Student: How does a small helical protein grip a surface where greasy and aromatic side chains lie among charged ones? Covering the first kind pays, but burying a charge without a partner is costly. The target is the bacterial endoribonuclease YbeY: MHIENALNTRNKVLLENQTNLELSQEAFELVLQIVIESEALDSESFVNLLLTNDGSIQTFNKKYLGRDELTDVISFEADMPGVPLLGDIIIDTSVADKQKANRTLIEELQELFLHGLLHLLGYDHLSAAQEAIMSKKEKKYSLLLKENS

The starting binder, of 87 residues, is: MKLSLSDSEYLERQYEYFYRILQVLYPDADEDEIEEVAKELARAFYEGEEVDEDFIEKAAEIFGKNPNYSTLKLWLENILAAIRERR

The predicted pose of the binder on its target:
């Protein structure tokens, strides 16, 4: 069975869950669907999502970015012309659980995934103007997510 | 025929992509080892070769530990599948 056909017929969030948490694939597909529609992306757009709790993000940040702070999400934009792959998003579920406050863990992971998706699309928070635009989109899409949950 | 990117520019972009993914998946690996595997993946991908478990296991031997090869395999296979659909 060729794996490439599964990519085109079912899921657009290619989820690898390396934790023992039971997490809904559909929760992440909903987030991606909202972003695809709201940003007028190619309907065949897809994204790789890794959920981990092994500290690999923190090790990467310390070794390669010189940061010793906890990081809950990292995004890598794909630069593969002709391929509708948005990129890769990696979330540390242990850091997310620690920082979720009054949200459920799945709600926090959805918000982190949304944040990562906006980065893959080129939104950023390097300046106050960029941050205002990105935050406005995050708030809008978070509201749509709640309305469709 | 596309003329916007040379073969060397295309290979460099694919190398950078694989290098960054390997850095996150194998944060304890030596940078020289990551570079070696990223170059092999970029070359195989550029030439249109399929990624199989033998190739991924060879990469795991380079790192000297049990790697996240299921994640790496999944991502590479999905990218190759998307390329086939566009050809």
């Amino acid at each position: 069975m060729h794996i490439e056909n599964a990519l085109n017929t079912r899921n657009k969030v290619l989820l690898e869950n390396q934790t023992n948490l039971e997490l809904s694939q559909e929760a992440f597909e909903l987030v991606l669907q909202i972003v695809i529609e709201s940003e007028a992306l190619d309907s065949e757009s897809f994204v790789n999502l890794l959920l981990t709790n092994d500290g690999s993000i923190q090790t990467f940040n310390k070794k390669y970015l010189g940061r010793d702070e906890l990081t809950d999400v990292i995004s890598f934009e794909a630069d593969m012309p002709g391929v509708p792959l948005l990129g890769d998003i990696i979330i540390d579920t242990s850091v997310a659980d620690k920082q979720k406050a009054n949200r459920t863990l799945i709600e926090e992971l959805q918000e982190l995934f949304l944040h990562g998706l906006l980065h893959l699309l080129g939104y950023d928070h390097l300046s106050a103007a960029q941050e205002a635009i990105m935050s406005k989109k995050e708030k809008k899409y978070s509201l749509l997510l709640k309305e469709n949950s | 025929m596309k003329l916007s990117l040379s073969d060397s520019e295309y290979l460099e972009r694919q190398y950078e992509y694989f290098y960054r993914i390997l850095q996150v998946l194998y944060p304890d690996a030596d940078e020289d080892e990551i570079e070696e595997v990223a170059k092999e993946l970029a070359r195989a991908f550029y030439e249109g070769e399929e990624v199989d478990e033998d190739f991924i296991e060879k990469a795991a031997e380079i790192f000297g530990k049990n790697p996240n090869y299921s994640t790496l395999k999944l991502w590479l296979e999905n990218i190759l599948a998307a390329i086939r659909e566009r050809r």

Tutor: Every structure and outcome here is computed, so however plausible, none is a measurement. Each trial alters the best design so far, the reference, and is compared with it.

Student: Would you be able to tell me whether Q14->L, L74->S and L80->H together damage the interface?

Tutor: No, predicted binding benefits, and this becomes the reference. The starting binder has no reliable placement on the target. Now S74, in its fourth helix, hydrogen-bonds to target E16, binder L14 grazes target M80, and H80 finds no lasting partner. The credit can't be divided among them.

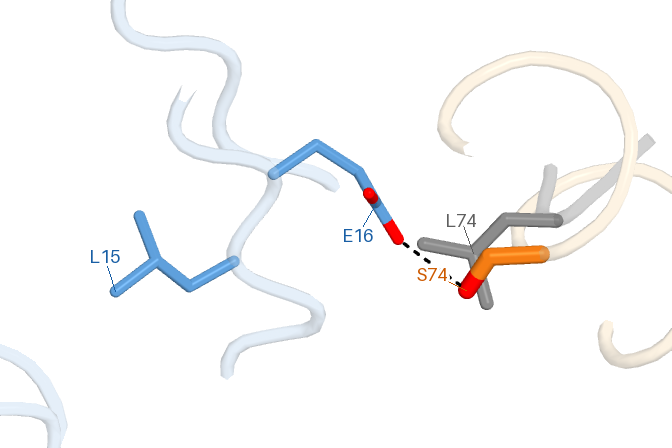
L74->S near target L15 and E16, with the old side chain gray, the new one orange and target residues blue. Each close-up shows one of several predicted models, with close polar atoms joined by dashes; the text follows the consensus of the predictions, so the two can differ.

Student: Are D28->G and I79->D tolerated without loss of affinity?

Tutor: No, predicted affinity falls, and the binder's placement becomes uncertain. In the reference, loop residue D28 only brushes target T59 and K63, while I79 rests on target L85. A charge probably suits that greasy neighbor poorly, though glycine could also loosen the loop.

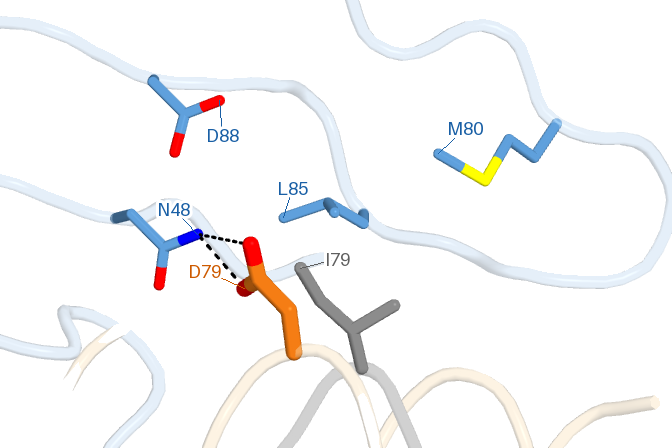
I79->D with target N48, M80, L85 and D88.

Student: True or false: V24->P makes a weaker binder.

Tutor: True, it is predicted to be weaker, with no dependable docking. V24, in the first helix, nestles against target F60, F76 and I90. Proline lacks the backbone NH a helix needs and may distort this hydrophobic contact.

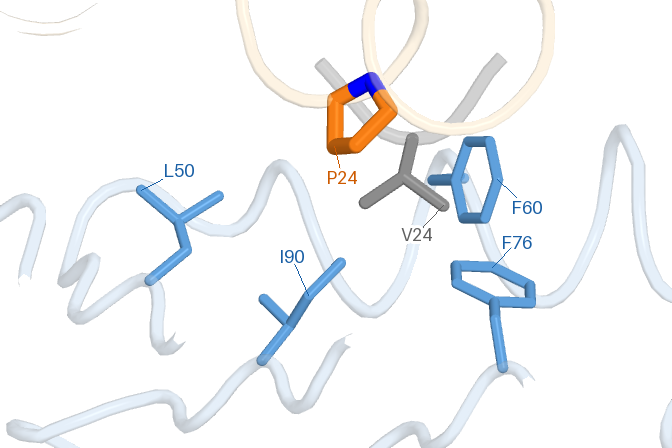
V24->P with target L50, F60, F76 and I90.

Student: Tell me whether P27->E leaves binding better or worse than the reference.

Tutor: Worse in the prediction, which settles on no clear arrangement. Loop residue P27 lies against target S56, T59 and F60, and its backbone hydrogen-bonds to target K63. A carboxylate is probably a poor replacement for a nonpolar ring there.

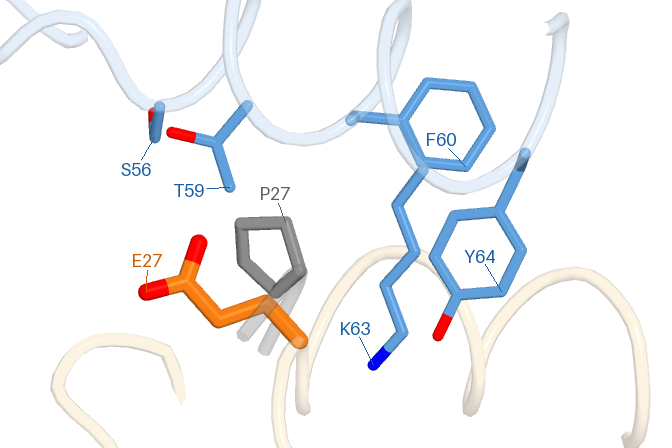
P27->E with target S56, T59, F60, K63 and Y64.

Student: Does I21->D damage the interface?

Tutor: Yes, binding likely suffers. I21, in the first helix, leans on target D88, so aspartate puts two negative charges together, and they presumably repel. Binder L14 gains packing on target M80 and Q23 a hydrogen bond to target Y64, but the binder's loop loses its contact with T59 and both backbone bonds to K63.

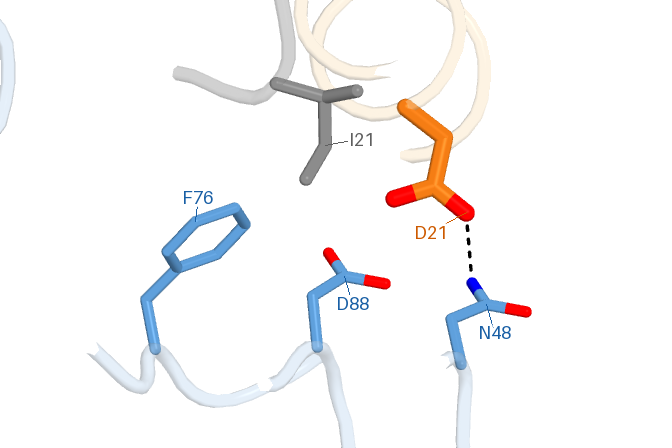
I21->D with target N48, F76 and D88.

Student: Can the binder take Q23->I and W75->T without losing affinity?

Tutor: No, computed affinity drops. I23 touches target F60 and Y64 just as Q23 does. T75 retains tryptophan's hydrogen bond to target N48 but gives up its packing on N48, L50 and D88. Losing that broad ring is the likelier cause, though neither substitution is tried alone.

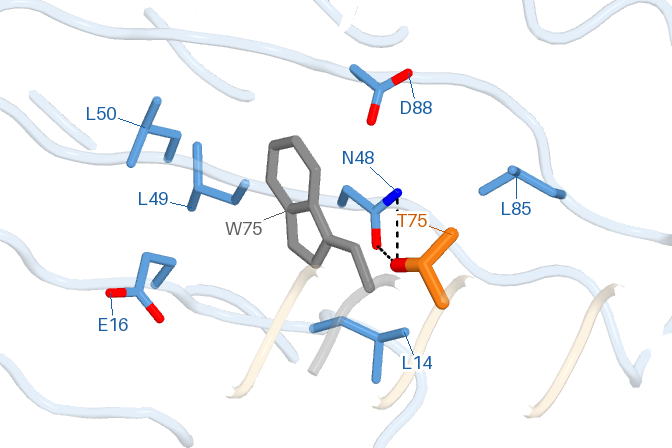
W75->T with target L14, E16, N48, L49, L50, L85 and D88.

Student: True or false: S74->A weakens binding.

Tutor: False; predicted binding barely shifts, and the reference keeps S74. Alanine loses the hydrogen bond to target E16 and only skims it. Meanwhile binder L14 packs against target M80, and binder R86 gains a salt bridge to target D42 and contact with P84. The serine's bond seems dispensable, or these gains offset it.

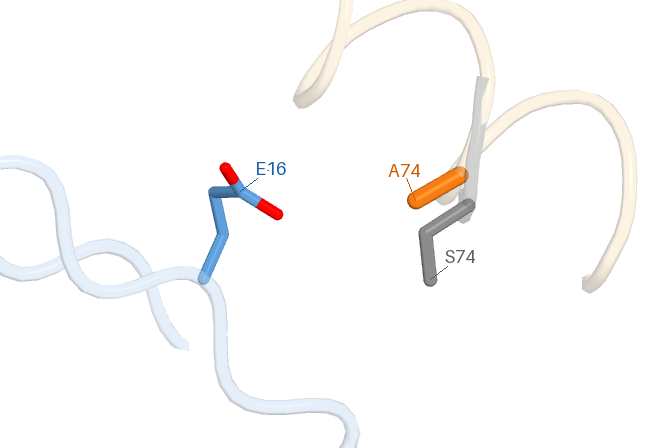
S74->A beside target E16.

Student: Does V24->K leave binding better or worse?

Tutor: Worse, by prediction, and no convincing complex forms. Lysine brings a charge to valine's place among target F60, F76 and I90, where shedding its water would probably be expensive.

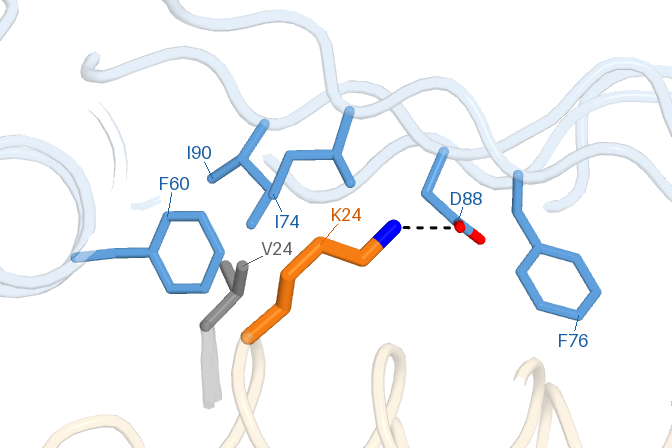
V24->K with target F60, I74, F76, D88 and I90.

Student: Would Q23->E, D28->T and I79->A damage the interface?

Tutor: Yes, binding likely suffers, and the docking is left in doubt. Glutamate adds charge where Q23 meets target F60 and Y64, threonine replaces a marginal contact with T59 and K63, and alanine shortens the side chain resting on target L85. Any of them could be responsible.

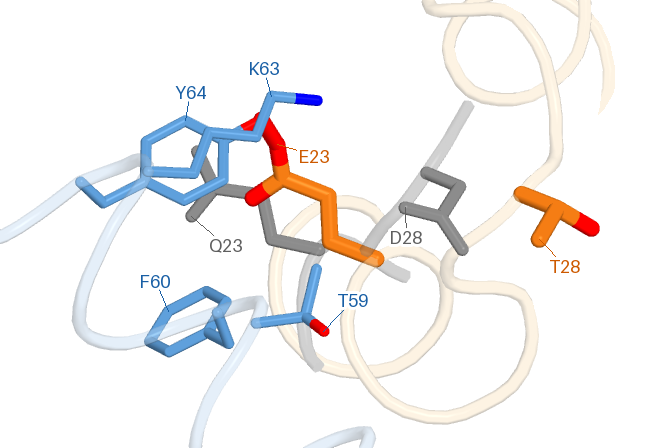
Q23->E and D28->T with target T59, F60, K63 and Y64.

Student: Are L5->A, P27->L and E31->G tolerated?

Tutor: Yes, with predicted affinity about unchanged, so the reference stays. L27 covers target S56, T59 and F60 as proline does, suggesting that another nonpolar residue can serve. The backbone bonds from binder positions 27 and 29 to target K63 vanish, as do E31's contact with target Y64 and L5's faint one with P81. Possibly in compensation, binder L14 packs against target M80, and binder E85 and R86 form salt bridges to target R10 and D42.

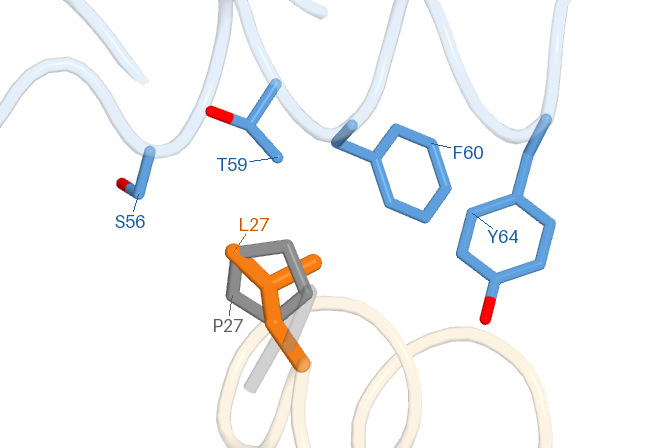
P27->L with target S56, T59, F60 and Y64.

Student: True or false: I83->P makes a weaker binder.

Tutor: True, the model has it weaker and cannot place it reliably. I83 hardly reaches target V83, so disruption of the binder's fourth helix is a likelier explanation than the lost contact.

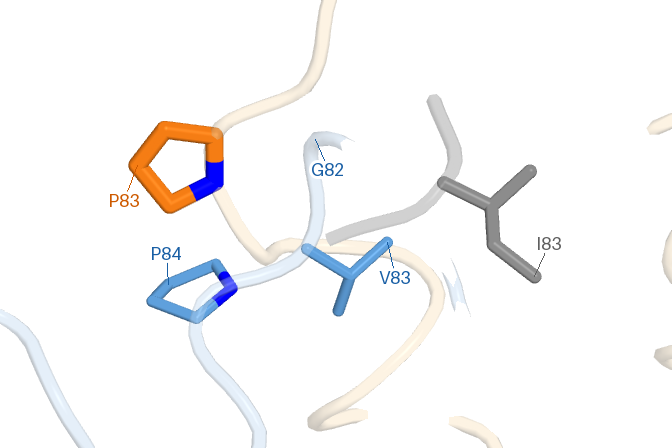
I83->P, laid onto the earlier design's pose, with target G82, V83 and P84.

Student: Is binding better or worse with A29->W?

Tutor: Worse, as modelled. This loop position bonds to target K63 through its backbone either way, and the large ring gains no partner. Binder P27 loses contact with target F60, so the bulk may shift the loop.

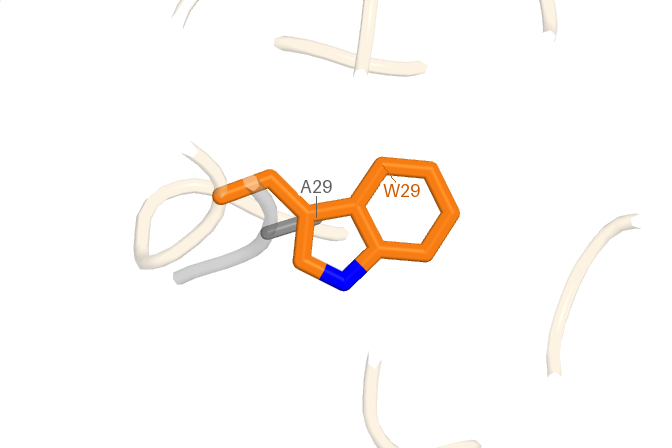
A29->W, with no target residue near enough to be drawn.

Student: Can you tell me whether L25->F damages the interface?

Tutor: Yes, binding is expected to suffer, and the binder has no secure position. L25, in the first helix, only grazes target L50, which explains little. Perhaps the ring crowds the binder's own core.

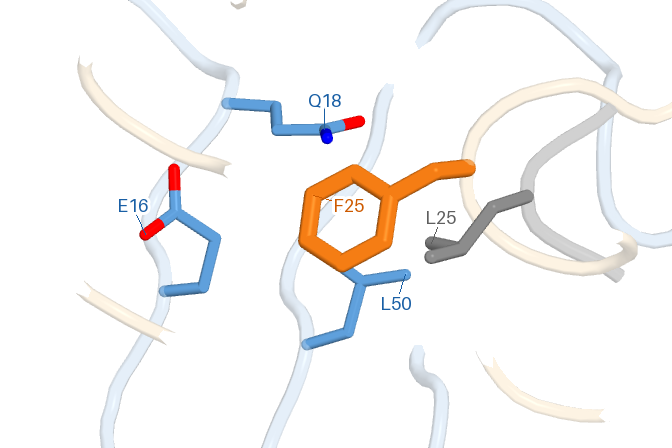
L25->F with target E16, Q18 and L50.

Student: Are N68->K and A82->L tolerated without loss of affinity?

Tutor: Yes, predicted affinity even improves, and both enter the reference. In the fourth helix, K68 trades asparagine's hydrogen bond to target Q18 for a salt bridge to D54 and a hydrogen bond to S56. Where alanine scarcely reaches target F46 and V83, L82 packs against F46, P84 and L85. Binder E85 also pairs with target R10. Both matching a charge and filling a hydrophobic gap could contribute.

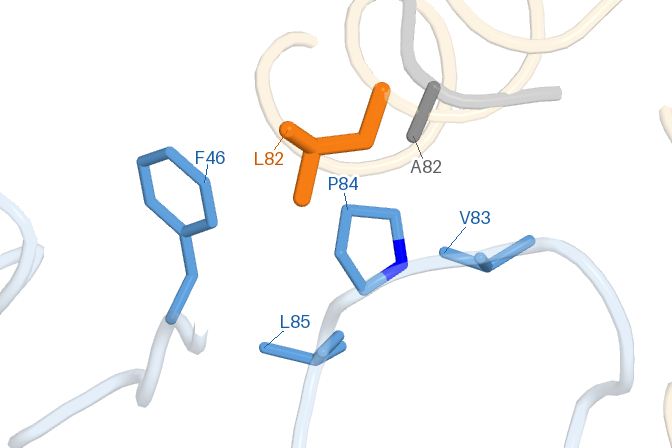
A82->L with target F46, V83, P84 and L85.

Student: True or false: R13->K with P67->Y weakens binding.

Tutor: True, according to the prediction. K13, in the first helix, keeps the salt bridge to target D79 but lacks arginine's packing against it. Y67 touches target Q18 as lightly as proline does. The lost packing or a more flexible loop might be to blame.

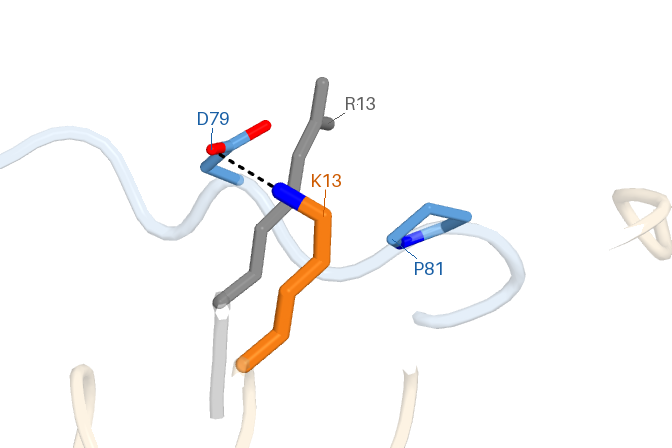
R13->K with target D79 and P81.

Student: Tell me whether I79->L leaves binding better or worse.

Tutor: Better in the model, so L79 joins the reference. The side chain moves from target L85 to target M80, while binder E85 loses its salt bridge to target R10. The contacts don't clearly explain the gain, but leucine favors helices more than isoleucine and may fit better here.

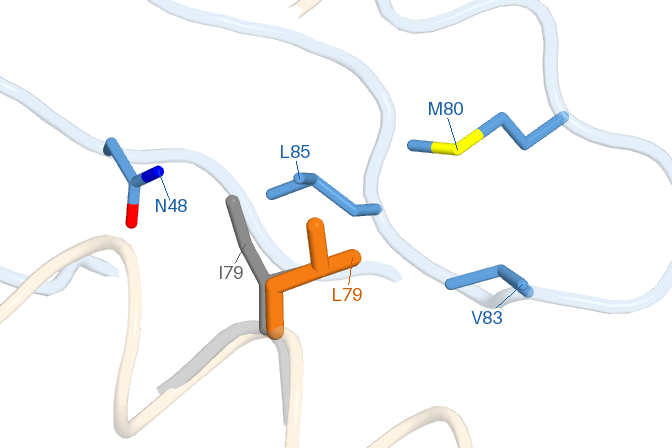
I79->L with target N48, M80, V83 and L85.

Student: Would V24->I damage the interface?

Tutor: No, it likely benefits binding, and the reference takes it up. Isoleucine keeps valine's contacts with target F60, F76 and I90 and reaches I74 too. Unlike proline or lysine, it seems to fill this hydrophobic patch without bending the helix or adding charge.

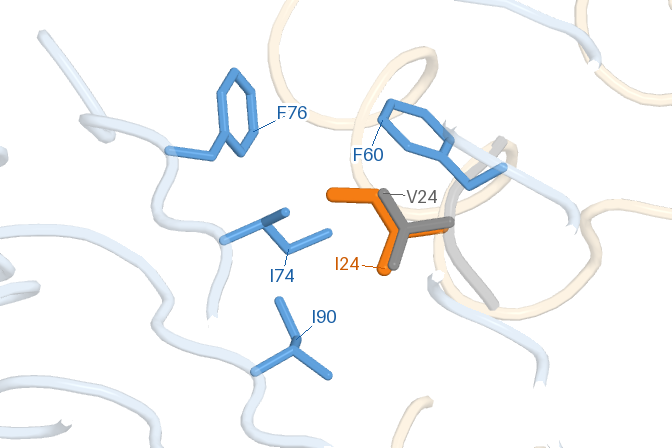
V24->I with target F60, I74, F76 and I90.

Student: Are R20->N, P67->A and N78->L tolerated without loss of affinity?

Tutor: No, predicted affinity falls sharply, and no trustworthy complex remains. In the reference, R20 lies on target F76, the backbone of P67 hydrogen-bonds to target Q18, and N78 rests against target L14. Asparagine may be too short to cover F76, but the three effects can't be separated.

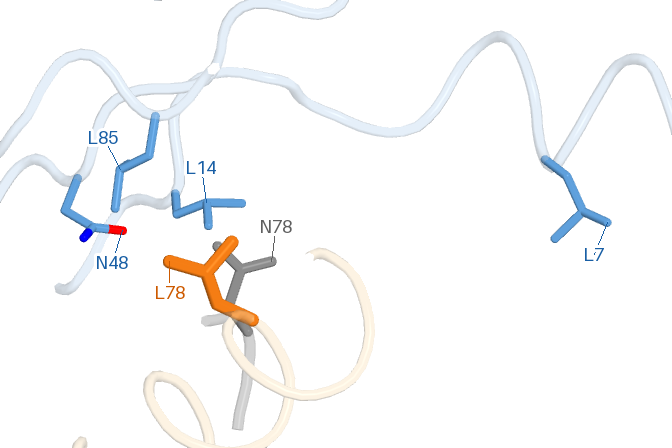
N78->L with target L7, L14, N48 and L85.

Student: Which design comes out best?

Tutor: The one carrying Q14->L, L74->S, L80->H, N68->K, A82->L, I79->L and V24->I. It is predicted to bind far better than the start, with a confidently modelled interface: MKLSLSDSEYLERLYEYFYRILQILYPDADEDEIEEVAKELARAFYEGEEVDEDFIEKAAEIFGKNPKYSTLKSWLENLHALIRERR

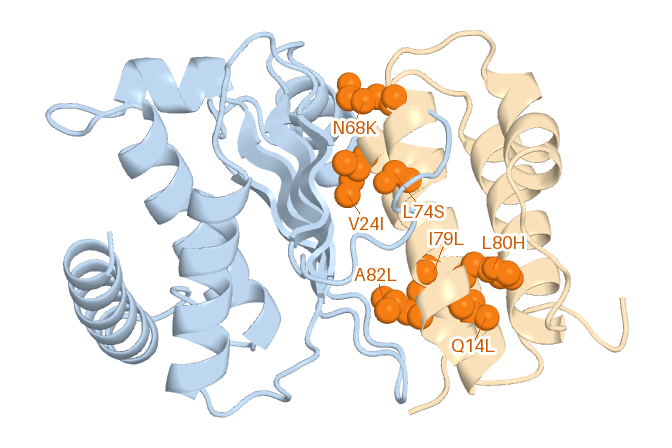
The whole final complex, with the target pale blue, the binder pale orange and side chains that differ from the start as orange spheres.

Student: So what does this target want from a binder?

Tutor: The predictions favor nonpolar contacts from two helices and a loop. The first helix offers I24 to target F60, I74, F76 and I90, with uncharged I21 beside target D88. Binder Y17 and R20 also cover F76, though neither is tested alone. Loop position 27 suits proline, or apparently leucine, against target F60.

On the fourth helix, they favor leucine at 79, against target M80. With less certainty, since these change only in combinations, they favor a broad W75 over target N48 and L50, L82 against target F46 and P84, and a positive K68 facing target D54. Position 74 accepts serine or alanine.

They disfavor charge at 24, acids at 21 and 27, proline at helical positions 24 and 83, and bulky rings at 25 and 29.